# Nanobody substitutions against an MmcQ-like protein

The target was an MmcQ-like protein from Actinomycetota.

Target sequence: MIDANALRAVCLDFPGATEEFPFPRHPDVSTFKVGGKIFALTTLTDTPLTVSLKCEPELAERLRAAHPEVVPGYHLNKRHWNTVSLDGDLPDRLVLDMIEDSYDLVVASLPKAQRLLLDWPGEGRA

Starting nanobody, numbered sequentially along the chain: EVQLVESGGGVVQPGRSLRLSCAASGFTDSDYTMHWVRQAPGKGLEWIGNIFGDGDTFYNPSLKSLVTISRDDSTNTLYLQMNSLRAEDTAIYYCARGNLPDVDYMDKAYWGKGTLVTVSS

Folding the sequences together gives this model.
């Protein structure tokens, strides 16, 4: 299953992705951002490990109905965000797809100039 | 300097409606989740609802049918519309700023001074 180190590695591999800790009183809460907007949020030290991800509203409801590991986003806009438990029976492939979908939704919401910079040769991260 | 100033409170008869305003300065309100909270005399704080940066609203289930939160980005002003007011709605009403436009944490929230609403016949 995906552990905290793997989760961080996956999130940081997306073009333009950065990690920030925006809550000084909760220093283990990590956010992964692209273009200044979060696409994933997790408390890396929690057990069980969870990740909160943006999702199209209709798909978010279908995923929650289909998977007990998927619940409305904890401390997030629940229409657009799910929280996913990583200690359950979800296939790793499905989790990775949900992370990529969240990243893509956030990128689609960025100003055109920012989106073009993500596609520019040499803009991606090593 | 971040400032939040509530207005529109006062004495109102039961059954009437009232709209409260929260004028924000020192930041763009749509870059943050904004909240309304109230405190009745001798009671704790009661969260009313919020508005996220994208305009989506979420409400305390016990108040959902009685309140509407909206925002006018051109004036940087948050609104709370309250309907069918009752004596138990007597409280000081506060607006508060969260940290991020998609997150409802209030870890570094800024609060206004509040505006008093008294529902009395």
């Amino acid at each position: 299953m995906i552990d905290a180190n793997a989760l961080r590695a996956v999130c940081l591999d997306f073009p333009g992705a950065t990690e920030e800790f925006p809550f000084p009183r909760h220093p283990d809460v990590s956010t992964f951002k692209v273009g200044g907007k979060i696409f994933a949020l997790t408390t890396l030290t929690d057990t069980p490990l969870t990740v909160s991800l943006k999702c199209e509203p209709e798909l978010a409801e279908r995923l929650r109905a289909a998977h007990p590991e998927v619940v409305p986003g904890y401390h997030l806009n629940k229409r657009h965000w799910n929280t996913v438990s990583l200690d359950g029976d979800l296939p790793d492939r499905l989790v990775l797809d949900m992370i990529e979908d969240s990243y893509d939704l956030v990128v689609a919401s960025l100003p055109k100039a920012q989106r073009l910079l993500l596609d520019w040769p040499g803009e991606g991260r090593a | 300097e971040v400032q939040l100033v509530e207005s529109g409170g006062g004495v109102v008869q039961p059954g009437r409606s009232l709209r409260l305003s929260c004028a924000a300065s020192g930041f763009t309100d749509s870059d943050y989740t904004m909240h309304w909270v109230r405190q009745a005399p001798g009671k704790g704080l009661e969260w009313i609802g919020n508005i996220f940066g994208d305009g989506d609203t979420f409400y305390n289930p016990s108040l959902k049918s009685l309140v509407t939160i909206s925002r006018d980005d051109s004036t940087n002003t948050l609104y709370l519309q309250m309907n069918s007011l009752r004596a138990e709605d007597t409280a000081i009403y506060y607006c508060a700023r969260g940290n991020l436009p998609d997150v409802d944490y209030m870890d570094k929230a800024y609060w206004g001074k509040g505006t008093l609403v008294t529902v009395s016949s």

All structures and binding outcomes here were predicted by computer, and none was measured.

## 1. Aspartate 54 to glutamate

The binder's Asp54, in CDR2, only grazed the target's Asn77 and His80. With glutamate there, the candidate was predicted to bind more tightly than the starting design and became the running best. Glu54 formed a salt bridge with target Lys54, probably because the extra methylene brought the same negative charge within reach.

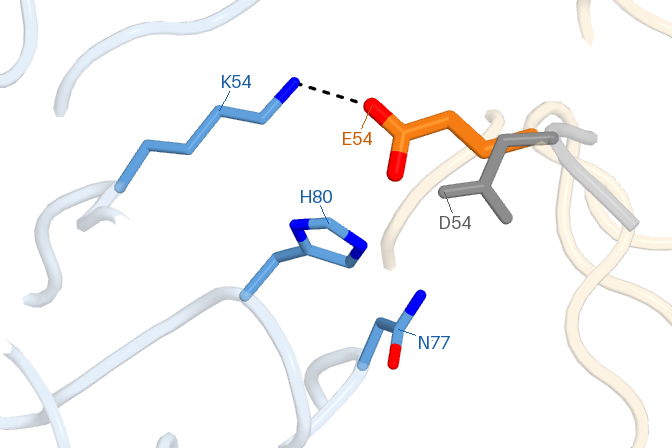
Aspartate 54 (gray) to glutamate (orange), with target Lys54, Asn77 and His80 in blue. In every panel, a dashed line is a polar contact in that particular model; only those that persist from model to model count as bonds in the text.

## 2. Tyrosine 105 to methionine

In CDR3, the binder's Tyr105 rested against target Phe23, His26 and His75. Predicted affinity was far lower with methionine, so tyrosine stayed. The candidate could not be placed reliably on the target. A flexible chain may be a poor replacement for a flat ring among these aromatic neighbours.

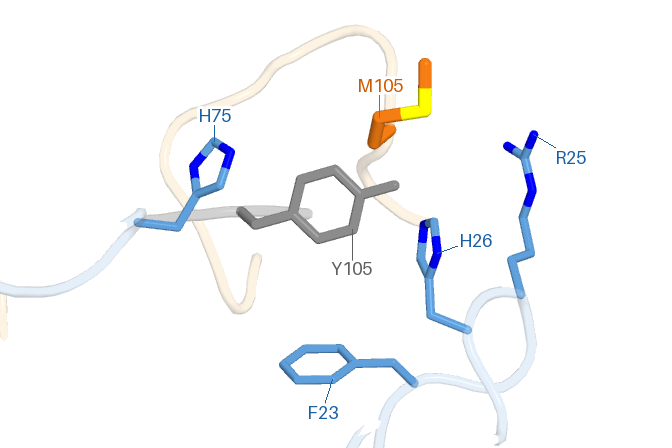
Tyrosine 105 to methionine, overlaid on the earlier pose with target Phe23, His26 and His75.

## 3. Aspartate 104 to isoleucine

Asp104 of CDR3 lay against target His75 and hydrogen-bonded to it, both backbone to backbone and through a side chain. Isoleucine made predicted binding much weaker and was dropped. No dependable bound structure emerged. Isoleucine has no polar side-chain group, and its branching may also have hindered the backbone pairing.

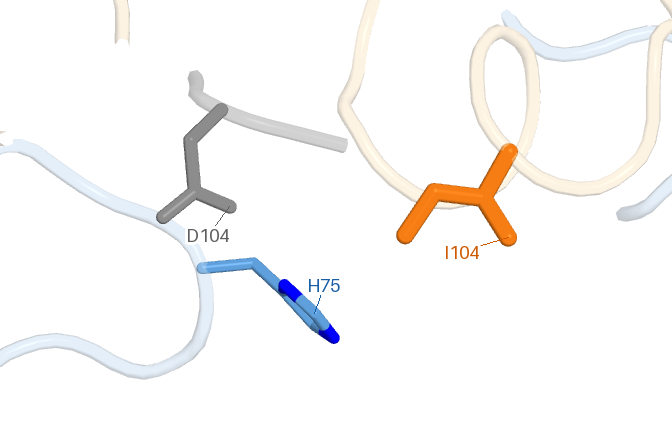
Aspartate 104 to isoleucine, overlaid on the earlier pose with target His75.

## 4. Aspartate 56 to glycine

The binder's Asp56, in CDR2, touched and hydrogen-bonded to target Asn77 and made a salt bridge with target Arg79. The glycine candidate was predicted to bind far more weakly, leaving the running best unchanged. Its position on the target was uncertain. Removing the side chain presumably sacrificed those contacts and may have loosened the loop.

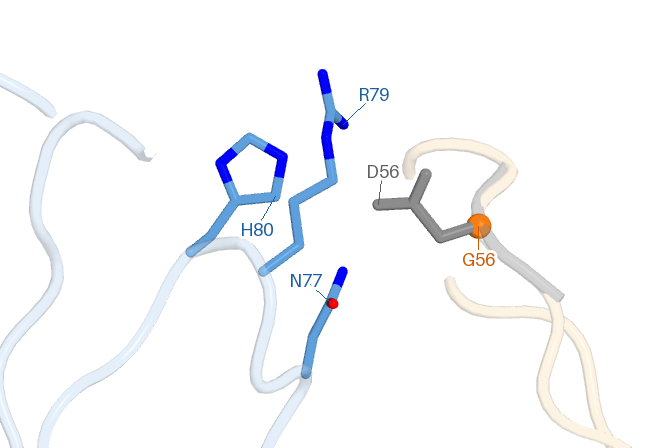
Aspartate 56 to glycine, overlaid on the earlier pose with target Asn77, Arg79 and His80.

## 5. Phenylalanine 52 to asparagine

Phe52 of CDR2 leaned on the target's Leu76 and Asn77. With asparagine, predicted affinity fell steeply, and phenylalanine was retained. There was no trustworthy complex to inspect, but a small polar amide would probably cover the target's leucine much less well than a phenyl ring.

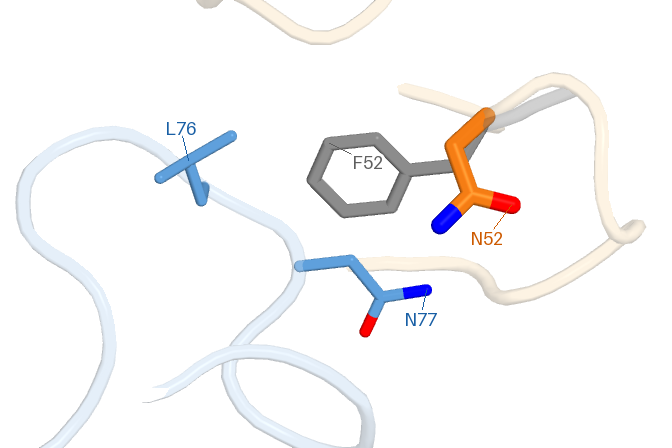
Phenylalanine 52 to asparagine, overlaid on the earlier pose with target Leu76 and Asn77.

## 6. Phenylalanine 58 to aspartate

The binder's Phe58, also in CDR2, made only glancing contact with target Asn77. Predicted binding was stronger with aspartate, which joined Glu54 in the running best. Asp58 just brushed target Lys78, while binder Asp107 lost a salt bridge to target Arg25. These contacts did not explain the gain, although a negative charge may suit the target's basic Lys78 and Arg79.

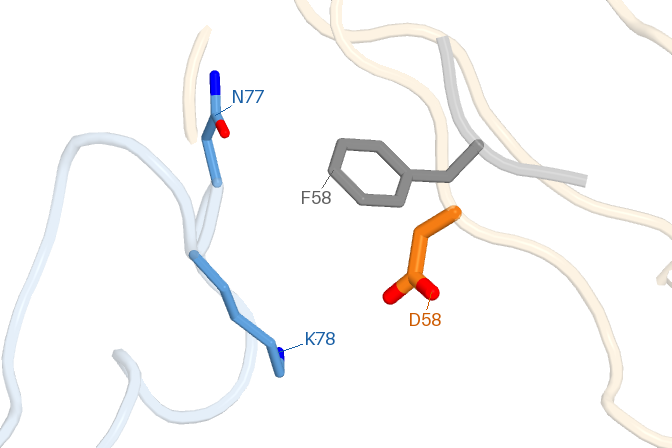
Phenylalanine 58 to aspartate, beside target Asn77 and Lys78.

## 7. Lysine 108 to proline

Lys108 of CDR3 sat against target Pro24. The proline candidate had lower predicted affinity than the running best and was set aside. Pro108 made no persistent contact with the target. Elsewhere, binder Tyr105 picked up target Val29, and binder Asp56 stopped packing against target Arg79. Either the loss of lysine's reach or proline's backbone constraint could have been responsible.

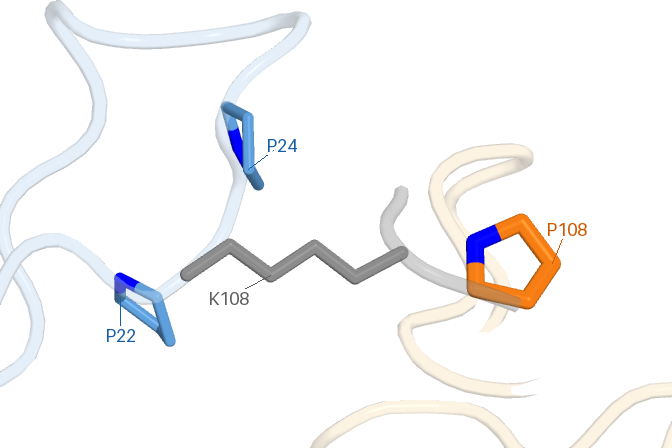
Lysine 108 to proline, near target Pro22 and Pro24.

## 8. Tyrosine 105 to glutamine

This substitution replaced the binder ring lying among target Phe23, His26 and His75 with an amide. The candidate was predicted to bind much more weakly, and Tyr105 remained. Modelling gave no reliable binding arrangement. Since neither greasy methionine nor polar glutamine could stand in, the ring's shape probably mattered.

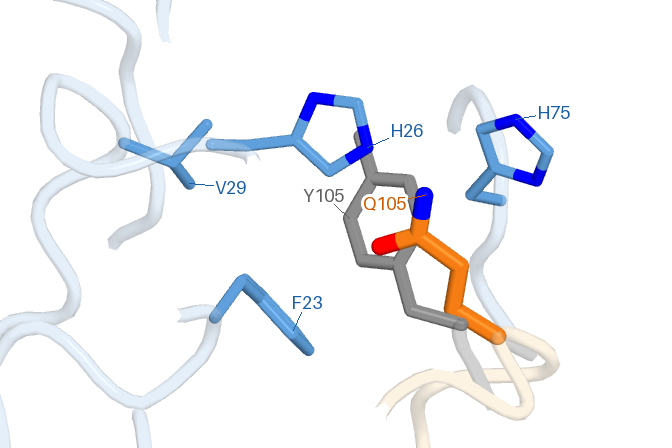
Tyrosine 105 to glutamine, with target Phe23, His26, Val29 and His75.

## 9. Aspartate 107 to valine

Asp107 of CDR3 nestled against target Phe23, Pro24 and Arg25, hydrogen-bonding to that loop at the Arg25 backbone and at His26. Predicted affinity dropped sharply with valine, which was not kept. The bound geometry was unresolved. Valine's side chain cannot accept hydrogen bonds, so it may have left the target loop's polar groups unsatisfied.

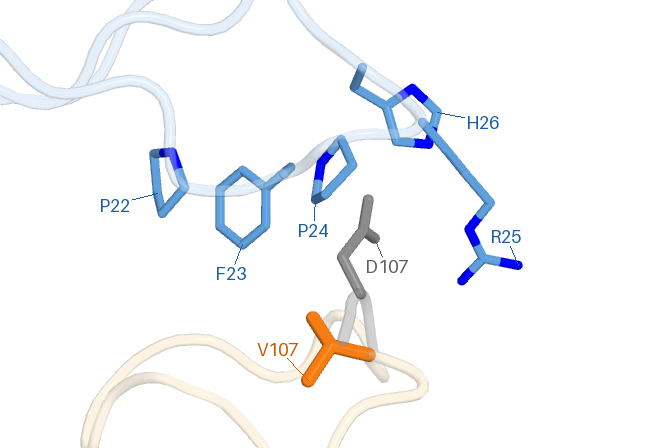
Aspartate 107 to valine, along the target loop from Pro22 to His26.

## 10. Aspartate 56 to tyrosine and leucine 100 to aspartate

The binder's Asp56 touched target Asn77 and Arg79, with a hydrogen bond to the former and a salt bridge to the latter. Leu100 of CDR3 lay against target Phe23. Together the substitutions gave higher predicted affinity, and both entered the running best.

Tyr56 packed along target Lys78 and Arg79, while Asp100 scarcely reached target Ile38. Binder Glu54 switched its salt bridge from target Lys54 to Arg79, against which it also packed, and binder Asp102 gained a hydrogen bond to target Asn77. Glu54 thus seemed to take over the old role of Asp56, with tyrosine supplying a surface that glycine had lacked. This candidate alone could not show which substitution helped.

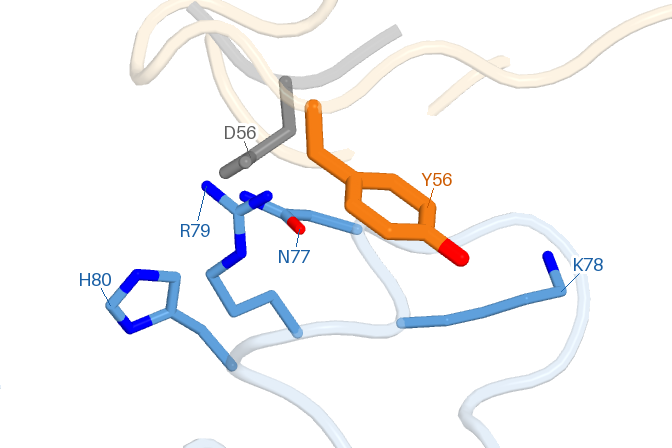
Aspartate 56 to tyrosine, with target Asn77, Lys78, Arg79 and His80.

## 11. Phenylalanine 52 to histidine

Here a smaller, polar ring replaced the binder phenyl group covering target Leu76 and Asn77. Predicted binding was far weaker, so the running best stood. His52 still touched Asn77 but no longer Leu76. Binder Asp104 gained contact with that leucine while losing a hydrogen bond to target His75, and binder Glu54 lost its salt bridge to target Arg79. Aromaticity alone was apparently insufficient at this hydrophobic spot.

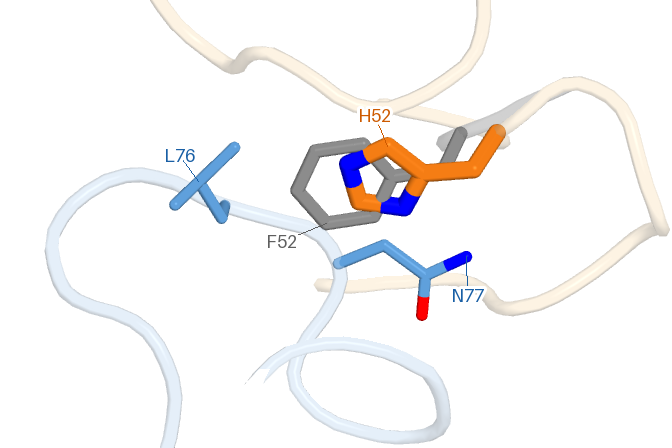
Phenylalanine 52 to histidine, beside target Leu76 and Asn77.

## 12. Aspartate 102 to leucine

Asp102 of CDR3 formed a salt bridge with target Lys54 and paired backbones with target Asn77. It also packed against and hydrogen-bonded to the target's Asn77 and Trp81. The leucine candidate was predicted to bind much more weakly and was discarded.

Leu102 found hydrophobic contacts with target Ile38, Leu76 and Trp81 but kept none of the polar ones. Binder Glu54 lost its hold on target Arg79 and His80, though binder Asp107 regained a hydrogen bond to target His26. The added packing probably could not repay the loss of the polar network.

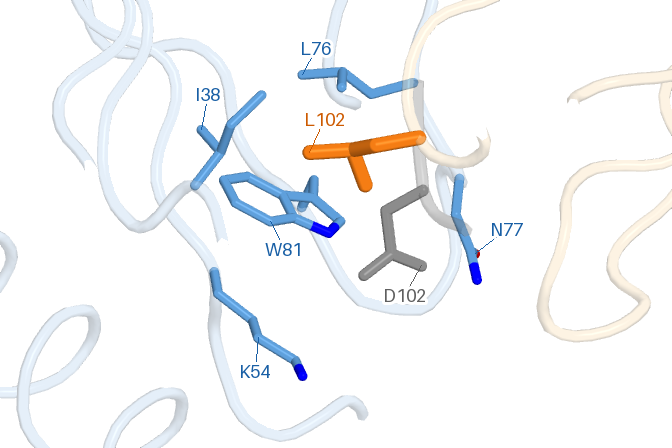
Aspartate 102 to leucine, among target Ile38, Lys54, Leu76, Asn77 and Trp81.

## 13. Phenylalanine 52 to serine

Serine took the place of the binder ring that met target Leu76 and Asn77. Predicted affinity was far lower, and Phe52 was kept. No convincing complex was obtained. Like asparagine and histidine, serine is smaller and more polar than phenylalanine, which suggested a need for hydrophobic bulk here.

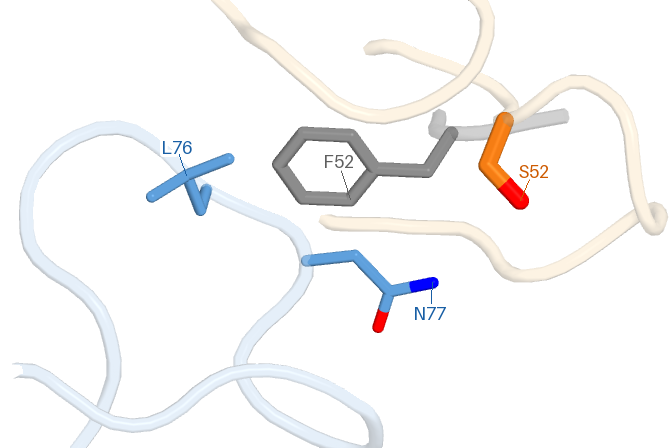
Phenylalanine 52 to serine, with target Leu76 and Asn77.

## 14. Tyrosine 56 to aspartate

The binder's Tyr56, lying along target Lys78 and Arg79, reverted to aspartate while Asp100 remained. Predicted binding was essentially unchanged, and the running best kept tyrosine.

Asp56 recovered its packing and polar bonds with target Asn77 and Arg79. In exchange, binder Glu54 let go of Arg79, and binder Asp102 lost a hydrogen bond to Asn77. The two arrangements appeared equivalent, which pointed to leucine 100 to aspartate as the likelier source of the gain in candidate 10. The faint contact made by Asp100 did not reveal why.

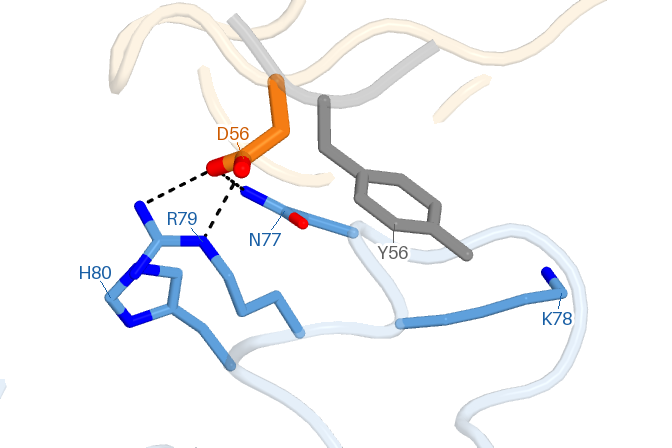
Tyrosine 56 to aspartate, near target Asn77, Lys78, Arg79 and His80.

## 15. Aspartate 102 to leucine and aspartate 104 to threonine

Binder Asp102 engaged target Lys54, Asn77 and Trp81, while binder Asp104 held target His75. Replacing both made predicted binding much weaker, and neither substitution was carried forward. The candidate had no well-defined placement. Leu102 had already been very costly alone, so the effect of threonine could not be separated out.

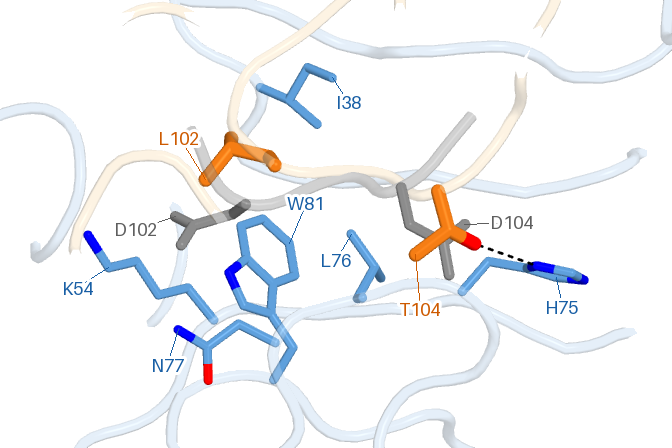
Aspartate 102 to leucine and aspartate 104 to threonine, with target Lys54, His75, Asn77 and Trp81.

## 16. Aspartate 107 to threonine

The binder's Asp107 fitted against target Phe23, Pro24 and Arg25 and hydrogen-bonded to the Arg25 backbone. With threonine, predicted affinity was much lower, so aspartate stayed. Thr107 had no lasting contact with the target. Packing was also lost between binder Lys108 and target Pro24, and between binder Glu54 and target Arg79. A hydroxyl on a branched side chain apparently could not mimic the carboxylate.

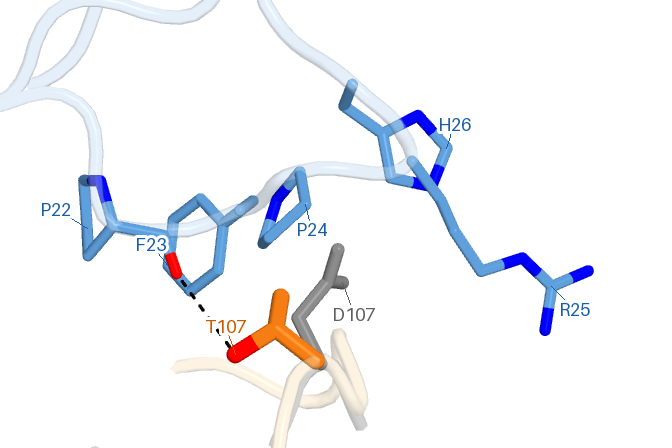
Aspartate 107 to threonine, beside target Phe23, Pro24, Arg25 and His26.

## 17. Aspartate 104 to glutamate

This substitution lengthened the binder acid that packed against and hydrogen-bonded to target His75. The candidate was predicted to bind more weakly and was not adopted. Glu104 preserved the same kinds of contact with His75, including the backbone pairing, but binder Glu54 no longer packed against target Arg79. The contacts offered little explanation, though the longer chain may have fitted less comfortably.

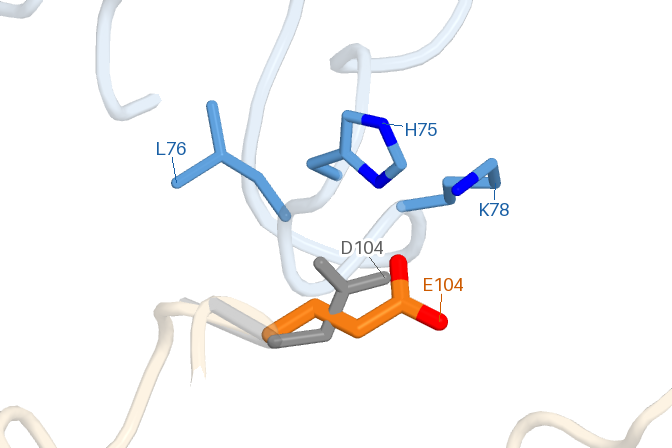
Aspartate 104 to glutamate, with target His75, Leu76 and Lys78.

## 18. Tyrosine 56 to tryptophan and aspartate 107 to phenylalanine

Binder Tyr56 contacted target Lys78 and Arg79, and binder Asp107 met the target loop from Phe23 to Arg25, including its backbone. Predicted binding was far weaker for the pair, and the running best was retained. The new contacts could not be modelled reliably. Losing Asp107 was a plausible cause, given the valine and threonine results, but tryptophan was never tested alone.

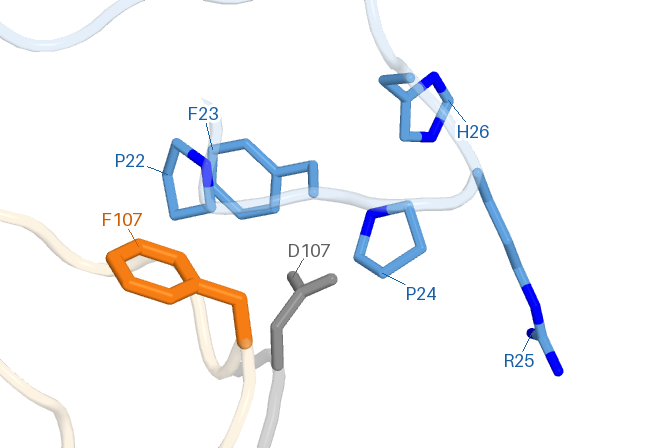
Aspartate 107 to phenylalanine, along target residues Pro22 to His26.

## The overall best design

Candidate 10 was the overall best, with this sequence: EVQLVESGGGVVQPGRSLRLSCAASGFTDSDYTMHWVRQAPGKGLEWIGNIFGEGYTDYNPSLKSLVTISRDDSTNTLYLQMNSLRAEDTAIYYCARGNDPDVDYMDKAYWGKGTLVTVSS

It carried aspartate 54 to glutamate, aspartate 56 to tyrosine, phenylalanine 58 to aspartate and leucine 100 to aspartate. It was predicted to bind far more tightly than the starting design, and its interface was modelled with confidence.

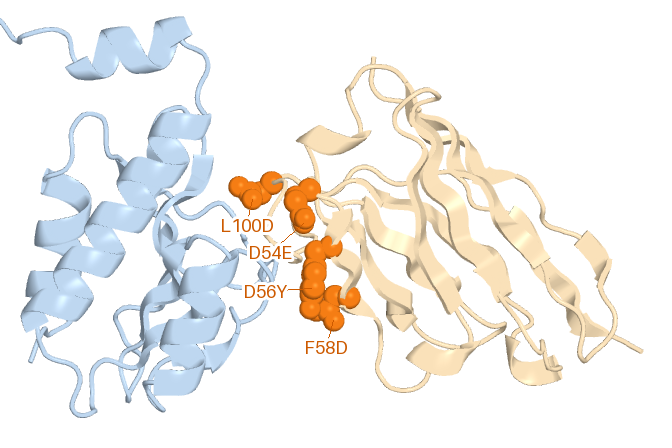
The final complex, with the target pale blue, the binder pale orange and side chains that differ from the start as orange spheres.

## What this target wants from a binder

In CDR3, the predictions favored short acidic side chains that could hydrogen-bond to the target. Binder Asp102 engaged target Lys54, Asn77 and Trp81, binder Asp104 paired with target His75, and binder Asp107 held the backbone of target Arg25. They also favored large rings, with binder Phe52 over target Leu76 and Asn77, and binder Tyr105 among target Phe23, His26 and His75.

Around those anchors, acids facing the target's basic loop were preferred. In the final model, binder Glu54 formed a salt bridge with target Arg79, as did binder Asp58 with target Lys78. Binder position 56 accepted tyrosine or aspartate, and aspartate seemed preferable to leucine at 100.

The predictions argued against smaller or nonaromatic replacements at binder positions 52 and 105, hydrophobic residues at 102, 104 and 107, glycine at 56 and proline at 108. Even polar replacements carried a cost: glutamate at 104 lowered predicted affinity, and threonine at 107 lowered it greatly.